Antibody variants against a Campylobacter response regulator protein

The target is a response regulator receiver domain-containing protein from Campylobacter.

Target sequence: MTARTSLWGGCMKKINVLIIDDDPVSLKLFELILERNPNVSRILKATNGLDGLSILEKRFDTNLIILDLNMPIMNGIEFLINIQTIKYLSTIPIIATSTDDTLKTAALEQGAYDFLLKPVHIKDVDEKVSDILNLIF

Starting antibody Fv: VH: EVQLVESGGGLVQPGGSLKLSCAASGFTFSDYPMNWVRQAPGKGLEWVARINNKDFDYDTYYADSVKDRFTISRDDSKNTAYLQMNNLKTEDTAVYYCARKEGPDSPFIAYWGQGTLVTVSS VL: QTVVTQEPSLTVSPGGTVTLTCGSSTGDVGNGIVVNWVQQKPGQAPRGLIGSASNRFSGTPARFSGSLLGGKAALTLSGVQPEDEAEYYCLLIAAKTRVFGGGTKLTVL

Co-folded model of the target and the binder:
Amino acid sequence: MTARTSLWGGCMKKINVLIIDDDPVSLKLFELILERNPNVSRILKATNGLDGLSILEKRFDTNLIILDLNMPIMNGIEFLINIQTIKYLSTIPIIATSTDDTLKTAALEQGAYDFLLKPVHIKDVDEKVSDILNLIF
Amino acid sequence: EVQLVESGGGLVQPGGSLKLSCAASGFTFSDYPMNWVRQAPGKGLEWVARINNKDFDYDTYYADSVKDRFTISRDDSKNTAYLQMNNLKTEDTAVYYCARKEGPDSPFIAYWGQGTLVTVSS
Amino acid sequence: QTVVTQEPSLTVSPGGTVTLTCGSSTGDVGNGIVVNWVQQKPGQAPRGLIGSASNRFSGTPARFSGSLLGGKAALTLSGVQPEDEAEYYCLLIAAKTRVFGGGTKLTVL
């Protein structure tokens, strides 16, 4: 826990995360890393961009999207383009992920906040969560 | 309607002090971080300070140019943010704006007051 | 020390299209940096226009659009009106920093 935890058990600010990734290994890895992070409250998962958008339209309290770029149905670049057209969703920071760093420039140009090259480590994800807290709050 | 009204500006000598106020209305003040931004005459905008809300233990952040001289604070019961400015220098002469983010979870500044002029001159 | 660079001035004819850019000395915009565009008309307080690439705030006309291009933020005005004559600032926001650009003075002739 950071020094921001209350001495009498008050709440630390926590974020709600949506993971969009069609690979069940990646989904599980991100889930395990995020579950242990004290700044993460809720984790939702989608296996394609279209299901991700559907979740976001129902859950207006999402603070961070972790987005795989290579997915069926609606890939990550298509997701980035679509979410930019939805005013109340376009301000949610998106961390794009891929095993292929050649996609980084395109993702950032389409509005991704940051990029994580797979395979990811606990430290990398924890640092991004800390960055998001400081960005938003 | 979101409204931000700054007050407390005026003429002060170098080395002096002033306390600015930003009275807020039209929104739940306690949900929002608050910012001070200044603009020297004929110059651009410079971010000065930010104070978080209660959920982040009212953490404060300052531009290097004002660190250790300026103190941002707030009183949620009065819907008011403050900027205590000490050891003022001529380069602190500016219109001081308070500003609010677009939404409580948004990083972006959207709403601004009309500003209050601080003149630091011998 | 982060330096945020904007064109000092640009001129456009009414009805024309102009693009303002905003770059950071510390790296590409969009890589841990988000962009807030702010308008200040002569003698007036600033107002927010756009967050990130495309989020127009309430009251921002549809002729204003944001994008990222070549590692810089861009603000495009299509069908410029005389009332768009103003100074335009970008604010680059990262986890620990908030830095304004020097501003672009847009003249509509």
């Amino acid at each position: 826990m950071t020094a921001r935890t209350s001495l009498w058990g008050g709440c630390m600010k926590k974020i709600n995360v949506l993971i969009i990734d069609d690979d069940p290994v990646s989904l599980k890895l991100f889930e395990l890393i995020l579950e242990r992070n004290p700044n993460v409250s809720r984790i939702l998962k989608a296996t394609n961009g279209l299901d991700g958008l559907s979740i976001l339209e129902k859950r207006f309290d999402t603070n961070l999207i972790i987005l795989d770029l290579n997915m069926p149905i609606m890939n990550g670049i298509e997701f980035l383009i679509n979410i930019q057209t939805i005013k109340y969703l376009s301000t949610i920071p998106i961390i794009a992920t891929s095993t292929d760093d050649t996609l980084k420039t395109a993702a950032l140009e389409q509005g991704a906040y940051d990029f994580l090259l797979k395979p990811v480590h606990i430290k990398d994800v924890d640092e991004k969560v800390s960055d998001i807290l400081n960005l938003i709050f | 309607e979101v409204q931000l009204v700054e007050s407390g500006g005026g003429l002060v000598q170098p080395g002096g002090s002033l306390k600015l106020s930003c009275a807020a209305s039209g929104f739940t003040f306690s949900d929002y971080p608050m910012n001070w931004v200044r603009q020297a005459p004929g110059k651009g905008l410079e971010w000065v300070a930010r104070i978080n809300n209660k959920d982040f233990d009212y953490d404060t952040y300052y531009a290097d140019s004002v660190k250790d001289r300026f103190t941002i604070s707030r009183d949620d019961s009065k819907n008011t943010a403050y900027l205590q400015m000490n050891n003022l220098k001529t380069e602190d002469t500016a219109v001081y704006y308070c500003a609010r983010k677009e939404g409580p979870d948004s990083p972006f500044i959207a709403y601004w007051g009309q500003g209050t002029l601080v003149t630091v001159s011998s | 020390q982060t330096v945020v660079t904007q064109e000092p001035s640009l001129t456009v004819s009414p009805g024309g299209t102009v693009t303002l850019t905003c770059g950071s000395s510390t790296g590409d915009v969009g890589n841990g940096i988000v962009v807030n565009w702010v308008q200040q008309k002569p003698g007036q307080a600033p107002r927010g226009l756009i967050g990130s690439a495309s989020n127009r705030f309430s009251g921002t006309p549809a002729r204003f659009s944001g994008s990222l291009l070549g590692g810089k933020a861009a603000l495009t005005l299509s069908g410029v009106q005389p009332e768009d004559e103003a100074e335009y600032y970008c604010l680059l926001i990262a986890a620990k920093t908030r830095v304004f650009g020097g501003g672009t003075k847009l003249t509509v002739l």

Nothing here has been measured, and all structures and effects on binding are a model's predictions.

The first variant changes heavy-chain Asn52 to Lys (numbering is sequential along each chain). In CDR-H2, the asparagine hydrogen-bonds to the backbone of target Phe137. The mutation is expected to enhance affinity greatly, and this variant becomes the parent. Lys52 hydrogen-bonds to target Asn134 and rests against both it and Phe137, probably because the longer side chain offers a hydrocarbon stem as well as a polar tip.

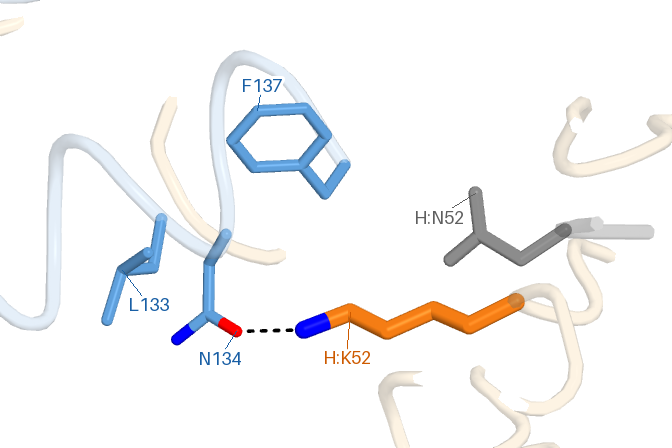
Heavy-chain Asn52 (gray) to Lys (orange), with target Leu133, Asn134 and Phe137 in blue. Throughout, dashed lines are the polar contacts of just the one model drawn; the text goes by what most predictions agree on, which may be fewer bonds.

Next, light-chain Ile33 to Phe in CDR-L1 is paired with light-chain Ala94 to Gly in CDR-L3. The old residues only graze target Tyr113 and Leu135, respectively. The pair scores above the parent and is carried forward. Both contacts stay marginal, while light-chain Ser52 gains contact with target Thr91 and light-chain Val34 leaves target Tyr113. The loops may be settling differently, but neither mutation can be credited alone.

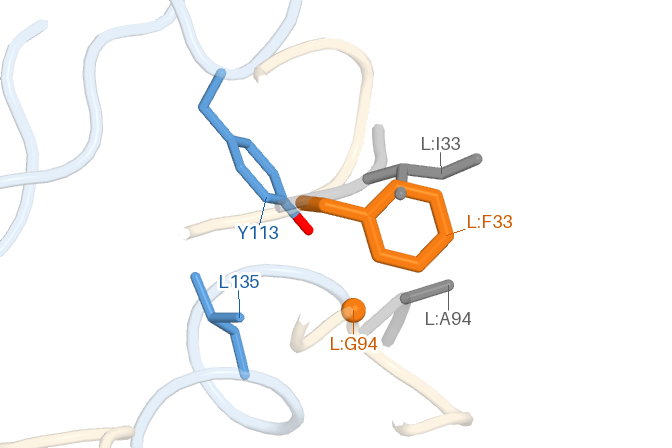
Light-chain Ile33 to Phe and Ala94 to Gly, with target Tyr113 and Leu135.

Heavy-chain Lys52 to Leu replaces the side chain that meets target Asn134 and Phe137. Predicted affinity falls, so lysine stays. Leucine still lies against Phe137 but loses both the packing and the hydrogen bond with Asn134, suggesting that hydrophobic contact does only part of the job here.

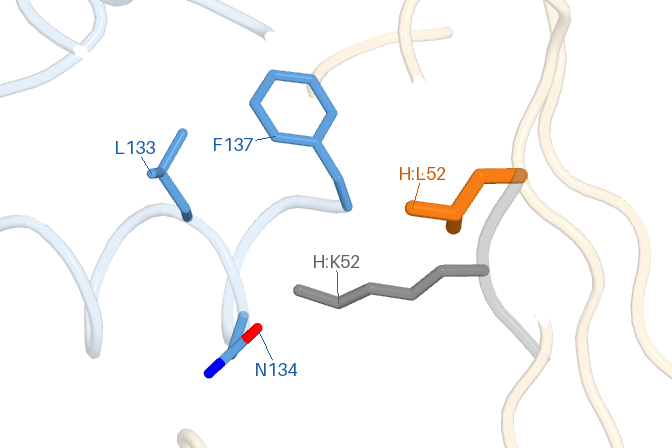
Heavy-chain Lys52 to Leu, with target Leu133, Asn134 and Phe137.

Light-chain Gly94 to Gln adds a side chain where glycine just brushes target Leu135. This variant scores below the parent and is dropped. Glutamine gains no firmer contact, and heavy-chain Arg50 loses its hydrogen bond to the backbone of target Asn134. A small residue may suit this loop better.

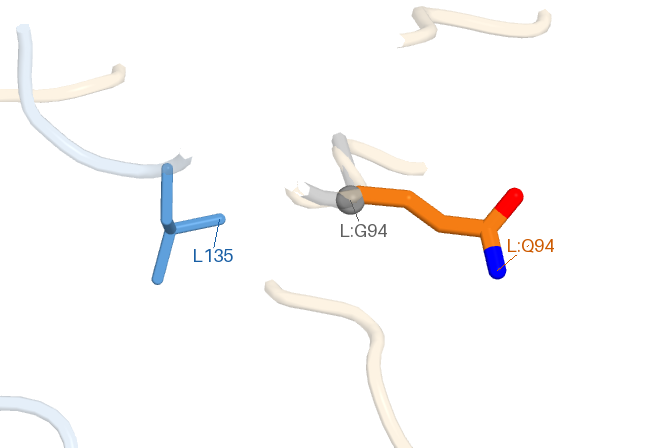
Light-chain Gly94 to Gln, with target Leu135.

In CDR-L1, light-chain Asn31 to Leu alters a residue resting on target Leu108. Expected affinity is about the same, and the parent stands. Leucine keeps that contact and also reaches target Asp114, though a nonpolar group probably gains little beside a carboxylate.

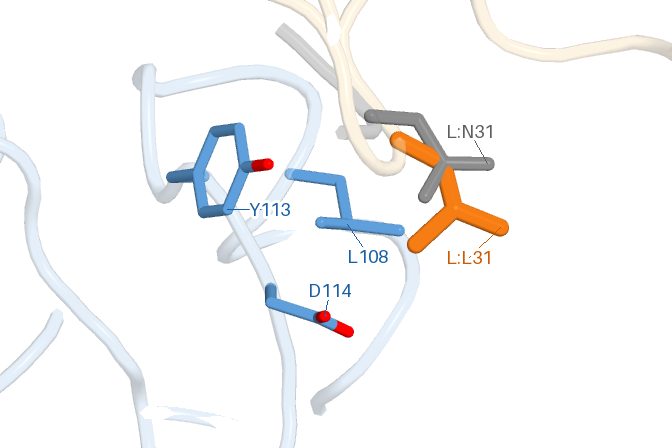
Light-chain Asn31 to Leu, with target Leu108, Tyr113 and Asp114.

Light-chain Arg98 to His changes a CDR-L3 residue at the fringe of target Asn134 and Leu135. It is expected to enhance affinity and joins the parent. Histidine has no stable target contact itself, but heavy-chain Lys52 gains hydrogen bonds to the backbone of target Asn134 and Phe137, and heavy-chain Phe56 reaches target Cys11. Removing a long, positive side chain may let the lysine settle closer.

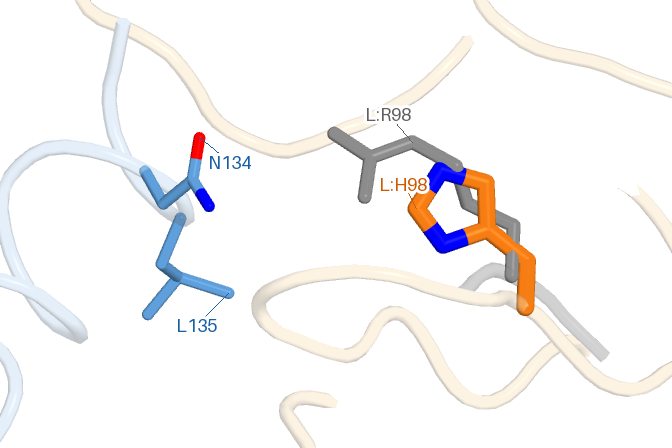
Light-chain Arg98 to His, with target Asn134 and Leu135.

Heavy-chain Asp55 to Glu in CDR-H2 comes with heavy-chain Phe108 to His in CDR-H3. The aspartate touches target Lys13, and the phenylalanine target Thr91. The variant scores level with the parent and is not kept. Glu55 forms a salt bridge with Lys13 and touches target Cys11, while His108 largely withdraws from Thr91, so a gain and a loss may cancel.

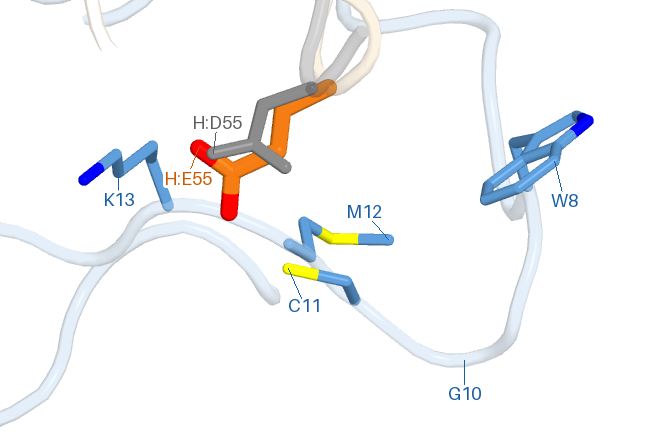
Heavy-chain Asp55 to Glu, with target Cys11, Met12 and Lys13.

Light-chain Ser52 to Thr adds a methyl group to a CDR-L2 residue lying against target Thr91. Predicted affinity hardly moves, and serine stays. Threonine only skims target Ser90 and Thr91, so the extra bulk seems to find no use.

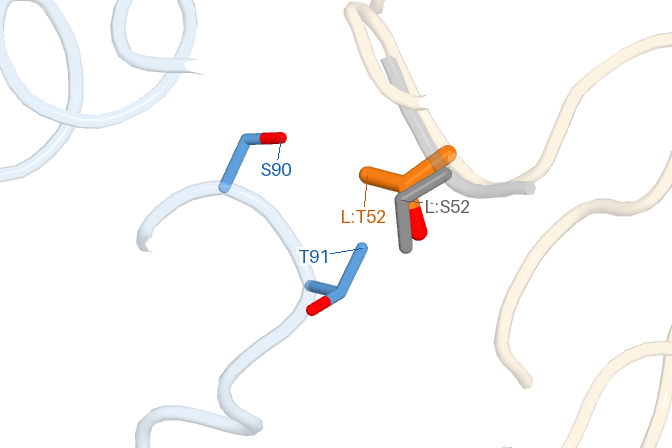
Light-chain Ser52 to Thr, with target Ser90 and Thr91.

Another variant combines heavy-chain Lys52 to Leu with light-chain Asp28 to Trp. The lysine bonds to the backbone of target Asn134 and Phe137, while the CDR-L1 aspartate sits against target Leu108 and the similarly charged Glu109. The combination is expected to reduce affinity and is set aside. Trp28 removes the charge pairing and covers target Thr105, Leu108 and Glu109, but Leu52 cannot make the lysine's hydrogen bonds. Since leucine already scored lower alone, it is the likelier cause, and the tryptophan's effect remains unknown.

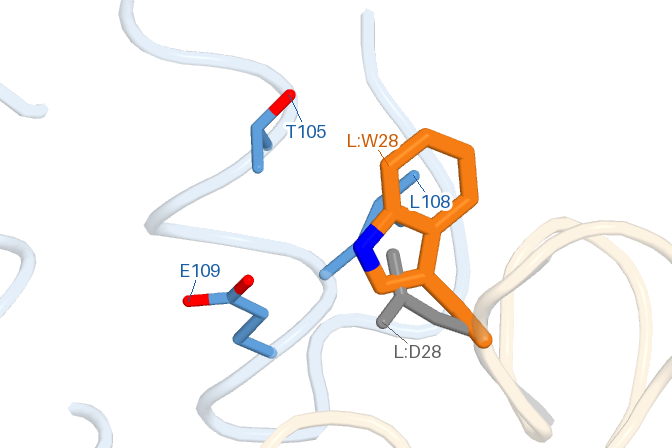
Light-chain Asp28 to Trp, with target Thr105, Leu108 and Glu109.

Light-chain Asp28 to Ala is then tried with light-chain Gly30 to Ala. The aspartate still adjoins target Leu108 and Glu109, and the glycine lightly touches target Ala112 and Tyr113. This variant scores above the parent and replaces it. Ala28 keeps the packing without the negative charge, and Ala30 meets target Gly111. The backbones of light-chain framework residues Leu68 and Gly71 also gain hydrogen bonds to target Gln84 and Glu109, respectively. Relief of repulsion is a plausible reason, although the two mutations are not tested separately.

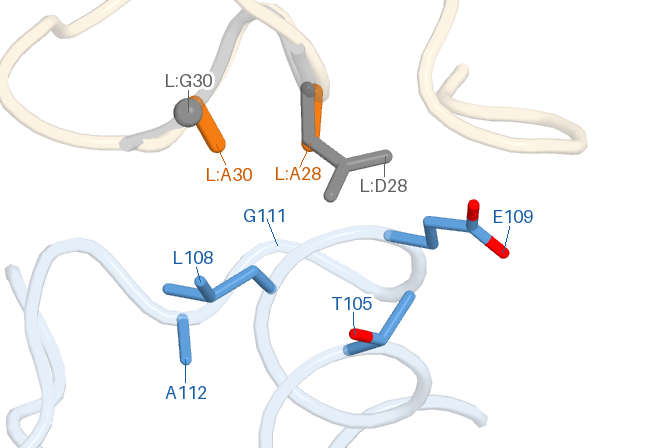
Light-chain Asp28 to Ala and Gly30 to Ala, with target Leu108, Glu109, Gly111 and Ala112.

Heavy-chain Asp59 to Met in CDR-H2 accompanies light-chain Ser54 to His in CDR-L2. The aspartate has no lasting target contact, whereas the serine hydrogen-bonds to target Ser90 through both backbone and side chain. No clear change in affinity is predicted, and neither mutation is kept. Met59 reaches target Trp8, and His54 bonds to the backbone of target Gln84 while touching Thr85 and Lys87. The Ser90 bonds and both newly gained framework bonds disappear, perhaps offsetting these additions.

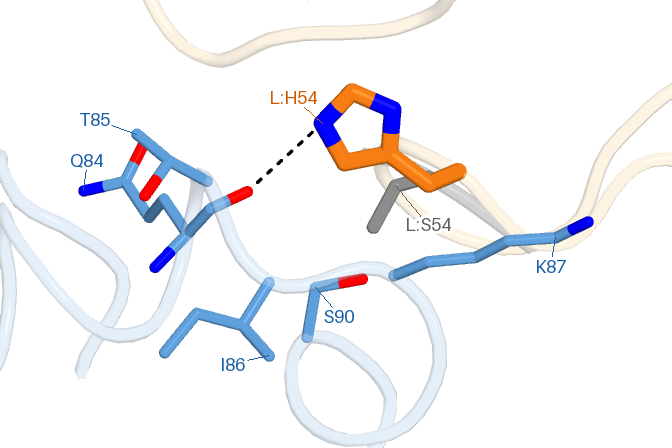
Light-chain Ser54 to His, with target Gln84, Thr85, Lys87 and Ser90.

Heavy-chain Ser106 to Thr is paired with light-chain Ser54 to Ile. The first serine, in CDR-H3, grazes target Ile136, and the second bonds to target Ser90. The result is roughly a tie, leaving the parent in place. Thr106 remains peripheral, while Ile54 lies along target Thr85, Ile86 and Lys87. The same framework bonds are lost, so a larger residue at light-chain position 54 again appears to trade one set of contacts for another.

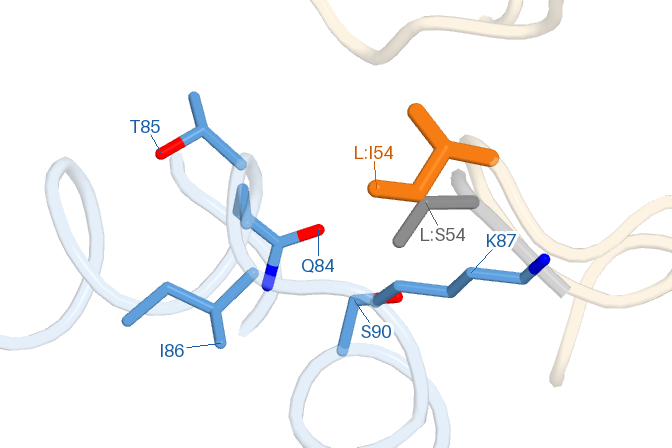
Light-chain Ser54 to Ile, with target Thr85, Ile86, Lys87 and Ser90.

On the heavy chain, Asp57 to Asn in CDR-H2 is combined with Ser106 to Asp. The aspartate skims target Trp8 and Gly9, and the serine target Ile136. The variant scores about even with the parent, which is retained. Asn57 holds no steady contact and Asp106 stays marginal. Heavy-chain Lys101 loses its bond to the backbone of target Phe137, and the contacts do not explain why this costs so little.

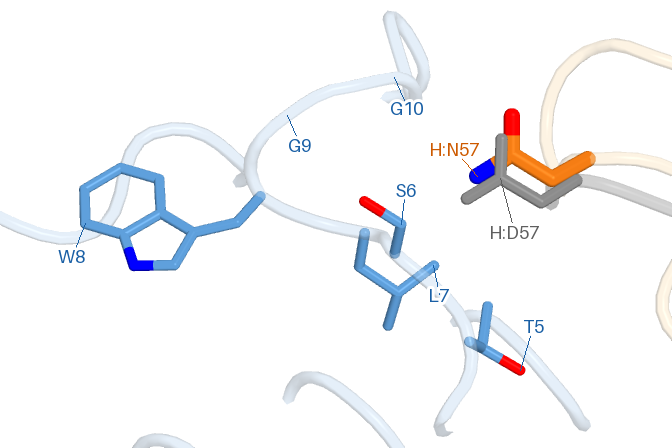
Heavy-chain Asp57 to Asn, with target Leu7, Trp8 and Gly9.

Heavy-chain Arg50 to Lys in CDR-H2 comes with light-chain Asn31 to Leu. The arginine bonds to the backbone of target Asn134, and the asparagine rests on target Leu108. Modelled affinity is essentially unchanged, so the parent continues. Leu31 keeps its contact, but Lys50 disengages, and heavy-chain Lys52 loses its bond to target Phe137. Because Leu31 was neutral earlier, the arginine's bond may be dispensable.

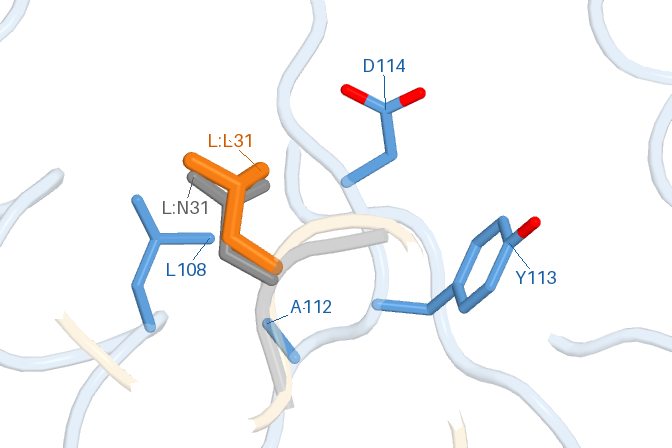
Light-chain Asn31 to Leu, with target Leu108, Ala112, Tyr113 and Asp114.

Heavy-chain Phe56 to Tyr is tested with light-chain Ala53 to Asn. The CDR-H2 phenylalanine nestles among target Cys11, Lys13, Leu133 and Phe137, while the CDR-L2 alanine brushes target Gln84 and Ser90. Together the mutations are expected to reduce affinity, and both are discarded. Tyr56 loses Cys11, Asn53 finds no stable partner, and heavy-chain Phe108 leaves target Thr91. A hydroxyl may fit poorly in the largely nonpolar patch, or the larger asparagine may disturb CDR-L2.

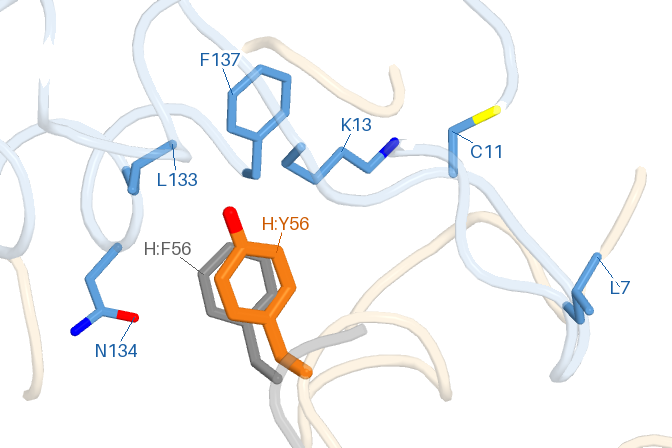
Heavy-chain Phe56 to Tyr, with target Cys11, Lys13, Leu133 and Phe137.

Heavy-chain Asp57 to Glu is joined by light-chain Asn55 to Lys. The aspartate lies at the edge of target Trp8 and Gly9, and the CDR-L2 asparagine against target Thr91. The variant scores on a par with the parent and is not adopted. Glu57 only grazes target Arg4 and Gly9, and Lys55 keeps the Thr91 contact, so neither charge seems to find a useful partner.

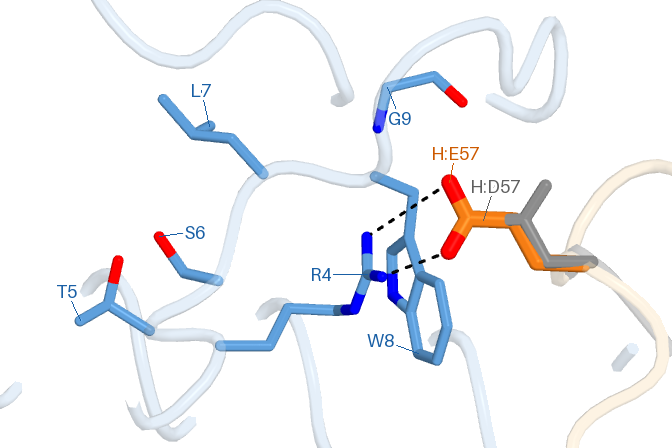
Heavy-chain Asp57 to Glu, with target Arg4, Trp8 and Gly9.

The best design overall carries heavy-chain Asn52 to Lys, together with light-chain Asp28 to Ala, Gly30 to Ala, Ile33 to Phe, Ala94 to Gly and Arg98 to His. It scores far above the start, and its interface is predicted with confidence.

Final sequence: VH: EVQLVESGGGLVQPGGSLKLSCAASGFTFSDYPMNWVRQAPGKGLEWVARIKNKDFDYDTYYADSVKDRFTISRDDSKNTAYLQMNNLKTEDTAVYYCARKEGPDSPFIAYWGQGTLVTVSS VL: QTVVTQEPSLTVSPGGTVTLTCGSSTGAVANGFVVNWVQQKPGQAPRGLIGSASNRFSGTPARFSGSLLGGKAALTLSGVQPEDEAEYYCLLIGAKTHVFGGGTKLTVL

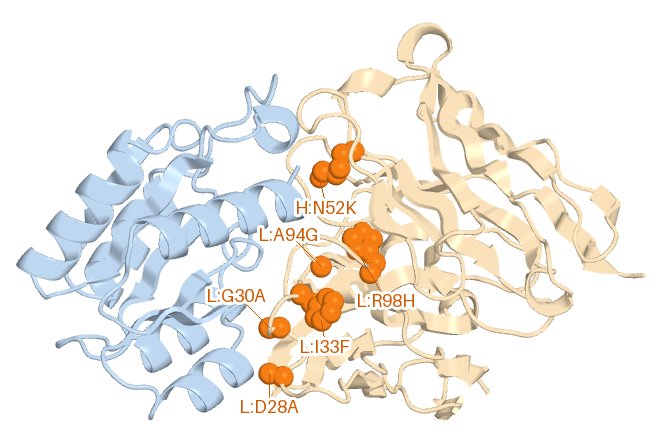
The whole final complex, with the target pale blue, the binder pale orange and side chains that differ from the start as orange spheres.

The predictions favor a binder that grips the target's C-terminal stretch, Leu133 to Phe137, with both hydrogen bonds and packing. The clearest preference is for a long hydrogen-bond donor at heavy-chain position 52, where lysine scores above asparagine and leucine. Around it, heavy-chain Phe56 supplies a nonpolar ring, heavy-chain Lys101 bonds to the target backbone, and heavy-chain Pro107 rests on target Leu135. Nearby in the light chain, histidine is favored over arginine at 98 and glycine over glutamine at 94, although both positions make little direct contact.

Along target Leu108 to Tyr113, the predictions favor small, uncharged alanines at light-chain 28 and 30, taken as a pair, with light-chain Gly32 providing a backbone hydrogen bond. Light-chain Phe33 is supported only in company with Gly94. Near target Ser90 and Thr91, small polar residues at light-chain 52, 54 and 55 suffice, and variants with larger ones bring no predicted gain. The choices to avoid are leucine at heavy-chain 52, glutamine at light-chain 94, heavy-chain Tyr56 combined with light-chain Asn53, and probably an acidic side chain beside target Glu109.